# Editing a nanobody against an archaeal DNA-binding protein

The target is a DNA-binding protein from Archaea.

Target sequence: MRDEYVRWIEEALWALDTAKILHREARYNAAAFYAQQAAELAVKALLYYVNEAPWGHSVRILLERYFEGTNMKPVDELLEAARELDRHYIPARYPNAHPDGTPHEAYDESTSRRAIEAAERES

Starting nanobody sequence: QLQLVESGGGLVQAGGSMRLSCAASGTSSPPEMGWHRQAPGKQRELVAKIISRFPVYDDSVKGRFTISRDNTKNTVYLQMNSLKVEDTAVYYCAAIPVAGGGKRYWGQGTQVTVSS

Structure prediction before any mutation:
């Protein structure tokens, strides 16, 4: 039987691969969403590893909990990547997060690539 | 098939330093890589590992051992400083590969002997 944190790491890597597939298929808003999901799952795996109950969807908040709970100094590069990814959680999916247009119109190749690069730093 | 190749073990005087290396081949970057050790008559126990990008250490080695990872070489390193006789053990590289069902794979082990 797998340890719980391993299940979350495995799904994180699956989600990152999904994001890359969507990026290659020019599905940029969906790629950015799955990049956020990959990082969220990876940081939740860390929290499970240290027997903390993960809650919420903010990669930044989850990382801050991990740093605090393990007495680590925050890593600015990782928090910057987390803030980038948190920006995609709602706007990548929901039209009402935009003043006009649709999520798939608002997301382009470069935004999707940055999201995947940010997720790679967290996964 | 994931393969792990360890190097760097041997004999060292207490207070000394040693560096272990473990190269993974046969898969892309494993999500977890690290080191366990087994002293005579004891169970294999965690020394240090990297989960994704985050190092984790057993309390007995914190501040003395440093784990690092070179993703371009798919290699994990264990820098062991301020070695104690109690660190004498066979050190095993371990990894969990992508899509391996969460199974941990092991290297052949390398002997580290710390003399007083």
């Amino acid at each position: 039987m797998r340890d719980e944190y391993v299940r979350w790491i495995e799904e994180a890597l699956w989600a990152l691969d999904t994001a890359k597939i969507l990026h290659r298929e020019a599905r940029y808003n969906a790629a950015a969403f799955y990049a956020q999901q990959a990082a969220e799952l990876a940081v939740k795996a860390l929290l499970y590893y240290v027997n903390e109950a993960p809650w919420g969807h903010s990669v930044r908040i989850l990382l801050e909990r991990y740093f605090e709970g393990t007495n680590m100094k925050p890593v600015d590069e990782l928090l910057e990547a987390a803030r980038e990814l948190d920006r995609h959680y709602i706007p990548a999916r929901y039209p009402n997060a935009h003043p006009d247009g649709t999520p798939h119109e608002a997301y382009d190749e470069s935004t999707s690539r940055r999201a995947i690069e940010a997720a790679e730093r967290e996964s | 098939q994931l393969q792990l190749v360890e190097s760097g073990g041997g004999l060292v005087q207490a207070g000394g330093s040693m560096r272990l290396s473990c190269a993974a081949s046969g898969t892309s970057s494993p999500p977890e890589m690290g080191w366990h050790r087994q002293a005579p008559g004891k169970q294999r126990e965690l020394v240090a590992k990297i989960i994704s990008r985050f190092p984790v250490y057993d309390d007995s080695v914190k501040g003395r051992f440093t784990i690092s990872r070179d993703n371009t070489k798919n290699t994990v390193y264990l820098q062991m400083n301020s070695l104690k006789v109690e660190d004498t053990a066979v050190y095993y590289c371990a990894a969990i590969p992508v899509a391996g069902g969460g199974k941990r794979y092991w290297g052949q082990g390398t002997q580290v002997t710390v003399s007083s």

Every structure and every effect of an edit described here is a computed prediction, not a measurement.

## The binding loops and the target's first helix

Step 1 changes P to V at position 31 in the binder's CDR1, numbering sequentially along the chain. Predicted binding is greatly improved. The proline rests against target I9 and L13, while the valine keeps only I9. Elsewhere, binder K49 gains a hydrogen bond to target Y49, and binder S52 moves its packing from target S123 to I9.

Valine is still small and nonpolar, but lacks the ring that restrains proline's backbone, which may let the loops settle better against the helix. This variant becomes the parent sequence, on which further edits are made and against which they are judged.

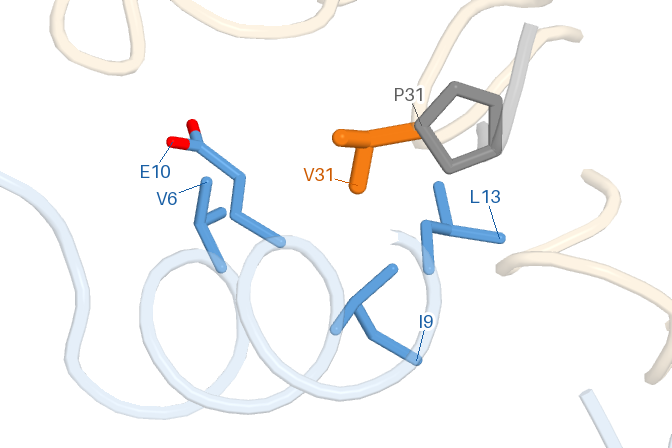
P to V at position 31, with the old side chain in gray, the new one in orange, and target V6, I9, E10 and L13 in blue. These views use one predicted model apiece and draw its polar contacts as dashes; the discussion ignores those that don't recur across predictions.

Step 2 pairs S to L at position 52 in CDR2 with A to G at position 99 in CDR3. Predicted binding is essentially unchanged. The serine touches target I9 and hydrogen bonds to the backbone of S123. Leucine cannot make that bond, but spreads across target I9, L13, A42 and S123. At position 99, a faint contact with target E10 becomes a hydrogen bond from the glycine backbone. Gains and losses may cancel, and the parent sequence stays as it is.

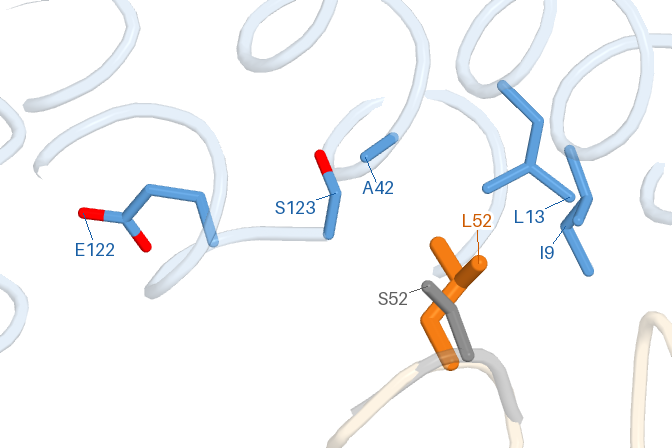
S to L at position 52, with target I9, L13, A42, E122 and S123.

Step 3 makes two edits, E to M at position 32 in CDR1 and G to W at position 102 in CDR3. The predicted effect is strongly negative, and the binder can no longer be placed reliably on the target.

In the parent sequence, binder E32 hydrogen bonds to target Y5, a role methionine is poorly equipped for. Binder G102 skims target R2, V6 and E10, where there may be no room for tryptophan. Either edit could be responsible.

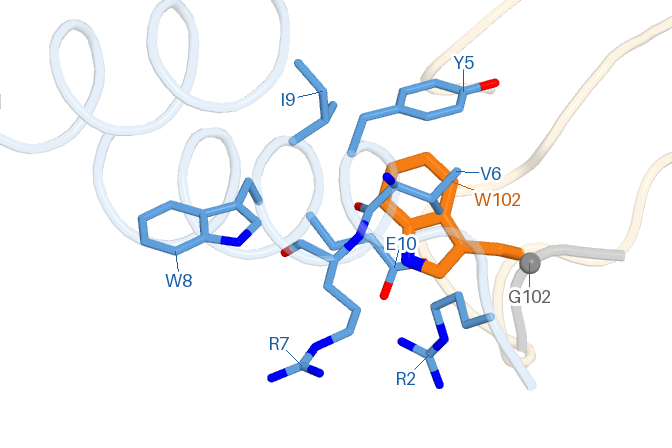
G to W at position 102, laid onto the parent sequence's pose, with target R2 and Y5 through E10.

In step 4, P to F at position 30 in CDR1 accompanies A to G at position 99. Together they are predicted to be helpful. The proline has no consistent contact with the target, and the phenylalanine only grazes target L13. Position 99 stays at the fringe of target E10 with either residue.

Such light contacts do not explain the gain. Both edits allow more backbone freedom, which might matter, but neither is tested alone. Both enter the parent sequence.

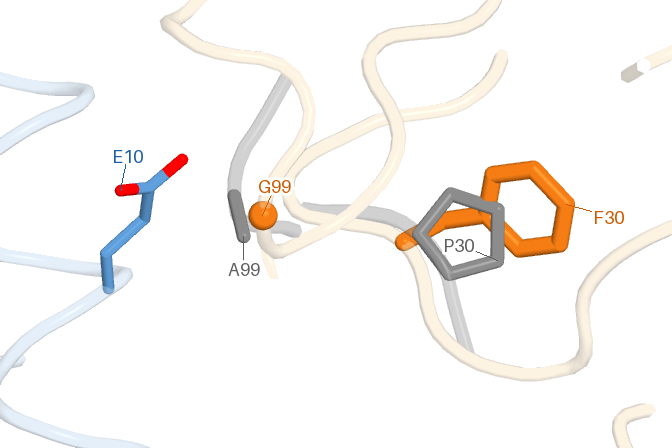
P to F at position 30 and A to G at position 99, with target E10.

Step 5 changes I to F at position 96 and G to A at position 102, both in CDR3. The pair is predicted to destabilize the complex severely. Phenylalanine meets target V6 just as isoleucine does, the alanine settles against target R2, and the backbone of binder G99 gains a hydrogen bond to target E10.

The losses lie in CDR2, where K49 gives up its hydrogen bond to target Y5 and S52 leaves target I9. Added bulk in one loop may disturb the seating of another. Neither edit is kept.

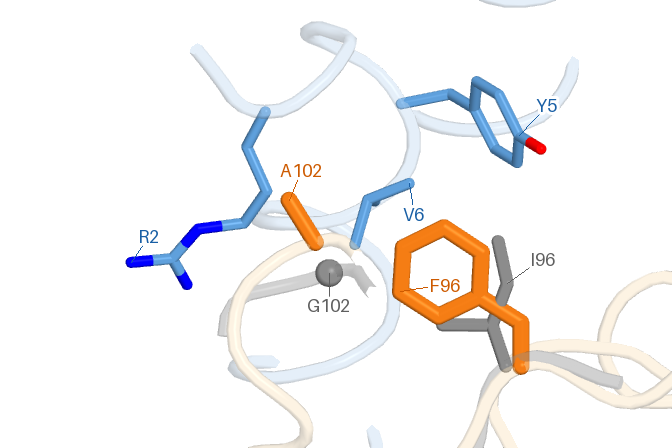
I to F at position 96 and G to A at position 102, with target R2, Y5 and V6.

## CDR2 and the target's leucine patch

Step 6 changes R to V at position 53 and F to W at position 54, and predicted binding is improved. The arginine lies along target E120, R121 and S123, with hydrogen bonds to the backbone there. Valine retains only a contact with S123. Tryptophan keeps the phenylalanine's contacts with target L46, L63, L78 and E122, and adds a hydrogen bond to the E122 backbone. Binder I51, meanwhile, loses touch with target L46.

Tryptophan plausibly suits this spot because its ring covers the leucines while offering an NH to the nearby backbone. The gain belongs to the pair, however, and both edits join the parent sequence.

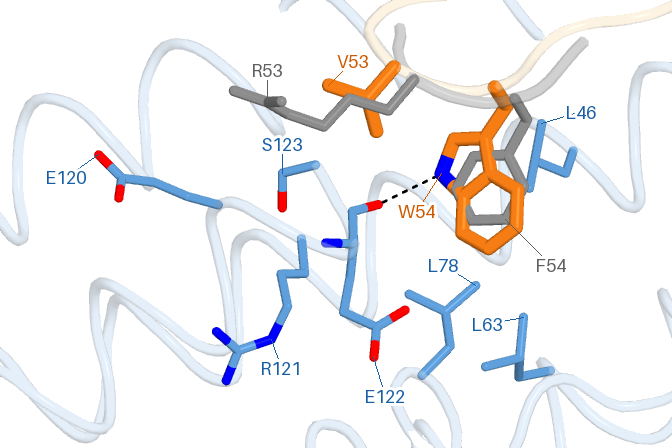
R to V at position 53 and F to W at position 54, with target L46, L63, L78 and E120 through S123.

Step 7 edits the same sites, with V to Y at position 53 and W to E at position 54. Predicted binding is sharply reduced, and no trustworthy pose emerges. Glutamate would put a charge where tryptophan covers the target's leucines, and tyrosine may crowd the place where valine meets target S123. The parent sequence keeps V53 and W54.

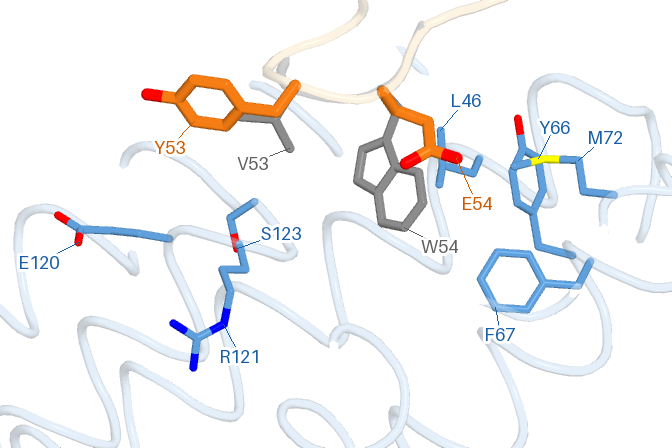
V to Y at position 53 and W to E at position 54, laid onto the parent sequence's pose, with target residues including L46, Y66, F67 and S123.

## Around target I9, Y5 and Y49

Step 8 is a single edit, V to F at position 31. It is predicted to be harmful. In the current parent sequence, the valine nestles among target V6, I9 and E10. Phenylalanine keeps I9 and E10 but trades V6 for L13, farther along the helix. Both side chains are nonpolar, so the difference probably comes from size and shape, and the compact valine stays.

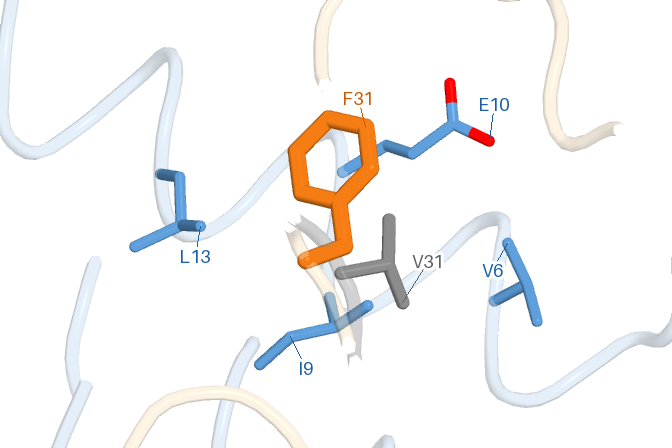
V to F at position 31, with target V6, I9, E10 and L13.

Step 9 combines K to F at position 49 in CDR2 with G to A at position 101 in CDR3. The result is a large drop in predicted binding. The lysine hydrogen bonds to target Y5 and leans on target Y49. In the variant the binder shifts, and the phenylalanine lands on target M72 and V75. Position 101 moves from the edge of target R2 to the edge of Y49, V50 and N51.

Losing the bond to Y5 may remove an anchor, though the alanine could also contribute. The variant is set aside.

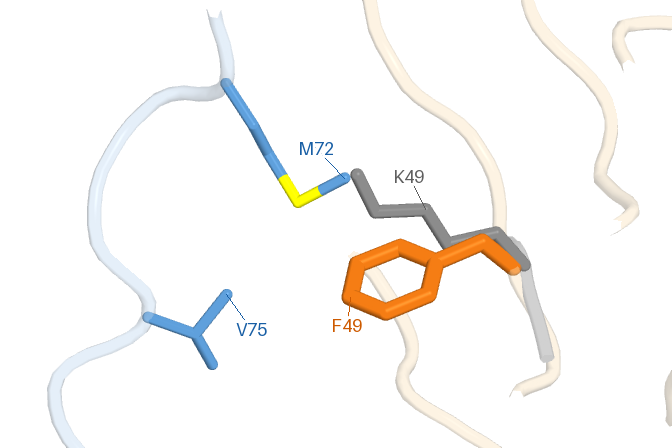
K to F at position 49, with the old binder laid onto the new pose beside target M72 and V75.

Step 10 tries K to Y at position 49 and V to M at position 56, both in CDR2. The predicted effect is strongly negative. Despite its hydroxyl, the new tyrosine does not reproduce the lysine's hydrogen bond to target Y5, and it only brushes target Y49. Methionine keeps the valine's contact with target Y49 and reaches Y66, which binder W54 now touches too. This extra packing apparently cannot make up for what is lost, and the parent sequence stands.

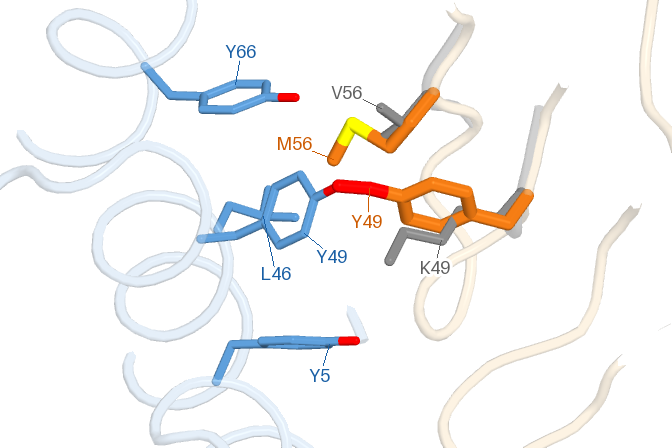
K to Y at position 49 and V to M at position 56, with target Y5, L46, Y49 and Y66.

Step 11 changes V to P at position 31 and G to K at position 101. The combination is predicted to be very harmful and leaves the binder's placement uncertain. It removes the valine that sits on target V6, I9 and E10, and step 1 already shows proline to be the poorer choice. The lysine would also bring a positive charge near target R2, which the glycine only skirts. Both edits are dropped.

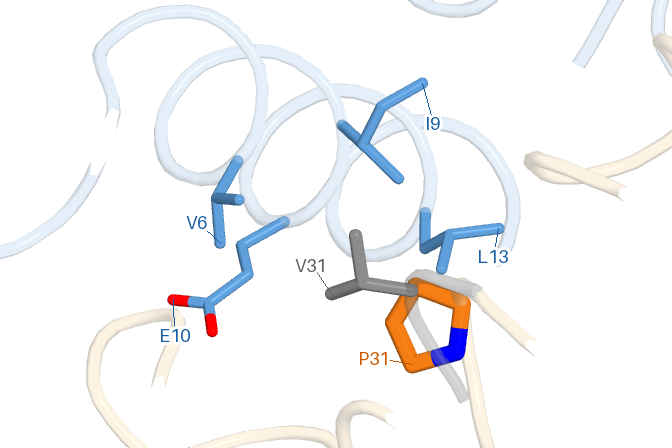
V to P at position 31, laid onto the parent sequence's pose, with target V6, I9, E10 and L13.

Step 12 brings V to N at position 31 together with V to Y at position 98 in CDR3. Predicted binding falls steeply, with no dependable structure to inspect. Asparagine is near valine in size, but its polar amide is probably a poor partner for target V6 and I9. Binder V98 lies just within reach of target E10 and L13, where a tyrosine might be too large. Both valines remain.

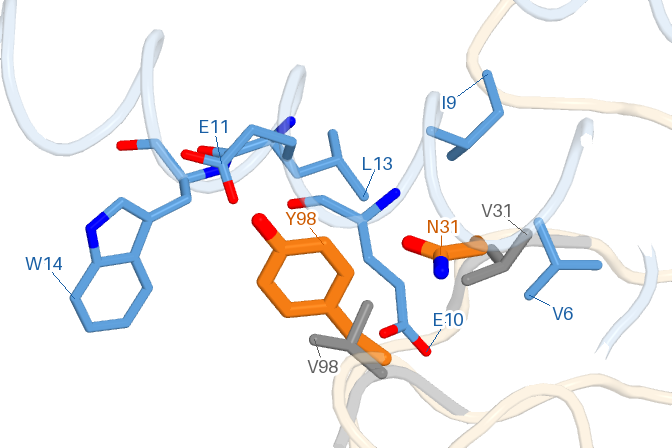
V to N at position 31 and V to Y at position 98, laid onto the parent sequence's pose, with target residues including V6, I9, E10 and L13.

## Across the tyrosines and the leucine patch

In step 13, the edits are K to V at position 49 and W to K at position 54. They are predicted to destabilize the complex greatly, and the binder finds no convincing position. Valine has no side-chain donor to replace the lysine's bond to target Y5, while a lysine at 54 would offer the target's leucines a charge in place of a broad ring. The two effects cannot be separated, and neither edit is kept.

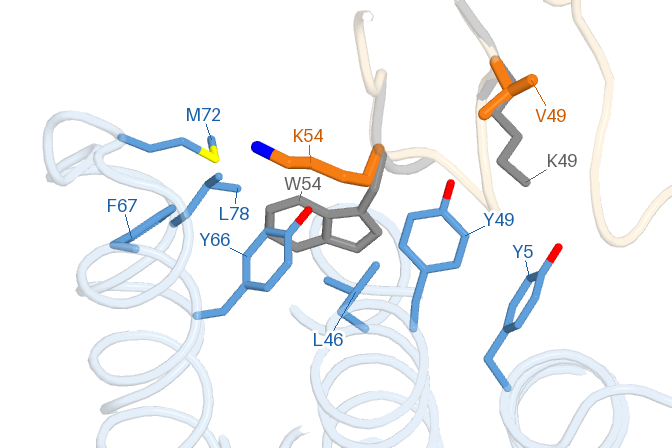
K to V at position 49 and W to K at position 54, laid onto the parent sequence's pose, with target residues including Y5, L46, Y49 and L78.

Step 14 changes W to I at position 54 and R to F at position 104 in CDR3. Predicted binding is much reduced. Isoleucine holds on to target L46 and picks up Y66 and M72, but loses L63, L78 and E122, including the backbone hydrogen bond. The arginine's hydrogen bond to target Y5 also goes, and the phenylalanine finds no lasting contact.

Binder K49 loses its own bond to target Y5, and binder S52 slips off target I9. New packing by binder I51 and V53 does not appear to compensate, so the parent sequence is retained.

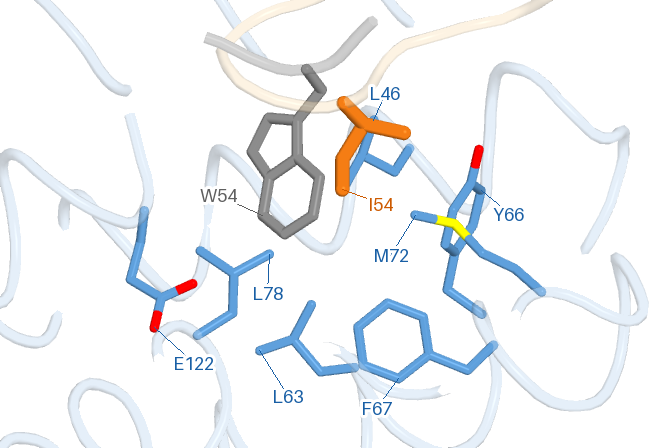
W to I at position 54, with target residues including L46, L63, Y66, M72, L78 and E122.

Step 15 pairs K to F at position 49 with V to I at position 98. The predicted effect is heavily negative. The binder shifts, and the phenylalanine makes no bond to target Y5 and only glancing contact with target Y49. Isoleucine sits more firmly on target L13 than valine does, but the variant is not carried forward. Every replacement of binder K49 fares badly alongside a different second edit, which suggests that the lysine matters without isolating its effect.

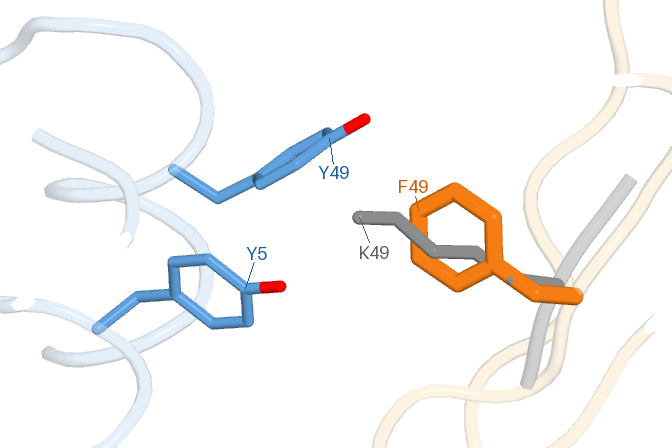
K to F at position 49, with target Y5 and Y49.

Step 16 changes S to L at position 52 and W to L at position 54. Predicted binding is reduced. Binder L52 touches target I9, A42 and S123 but lacks the serine's hydrogen bond. Binder L54 meets target Y66 and L78, giving up L46, L63 and the bond to E122.

Around them, binder I51 trades target I9 for L46, binder V53 reaches target L78, and the binder's G99 backbone bonds to target E10. Nonpolar character alone seems not to replace tryptophan's coverage and the lost hydrogen bonds, and the parent sequence is unchanged.

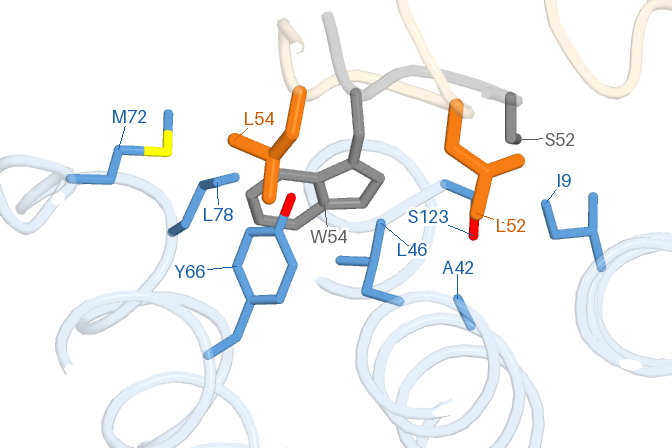
S to L at position 52 and W to L at position 54, with target residues including I9, A42, Y66, L78 and S123.

## The whole interface

The best-ranked design is the parent sequence from step 6, with predicted binding greatly improved over the start. It carries F30, V31, V53, W54 and G99.

Final sequence: QLQLVESGGGLVQAGGSMRLSCAASGTSSFVEMGWHRQAPGKQRELVAKIISVWPVYDDSVKGRFTISRDNTKNTVYLQMNSLKVEDTAVYYCAAIPVGGGGKRYWGQGTQVTVSS

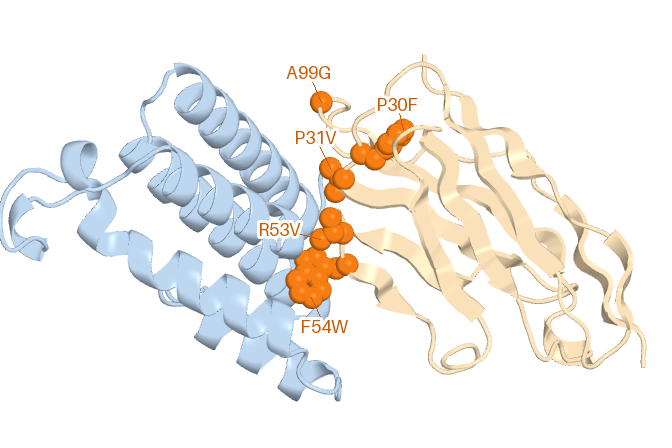
The final complex, with the target in pale blue, the binder in pale orange, and side chains that differ from the start as orange spheres.

Along the target's first helix, the predictions favor compact nonpolar side chains. The clearest case is binder position 31, where valine beats both proline and phenylalanine in single edits. Binder I96 and I51 extend that surface over target V6 and I9.

Around target Y5, they favor hydrogen-bonding partners: binder E32, K49 and R104. Target Y49 is covered by binder K49, I51 and V56. On the patch formed by target L46, L63 and L78, they favor a large aromatic at binder position 54, with W54 beside V53 the best combination tried. Binder W54 and S52 also hydrogen bond to the backbone at the target's C-terminal end.

The cautions rest mostly on paired edits, so they are less certain. The predictions favor keeping charge off the leucine patch, avoiding rigid, bulky or polar residues at binder position 31, and leaving binder G101 and G102 small. Above all, they argue against trading the hydrogen bonds to target Y5 for more hydrophobic contact.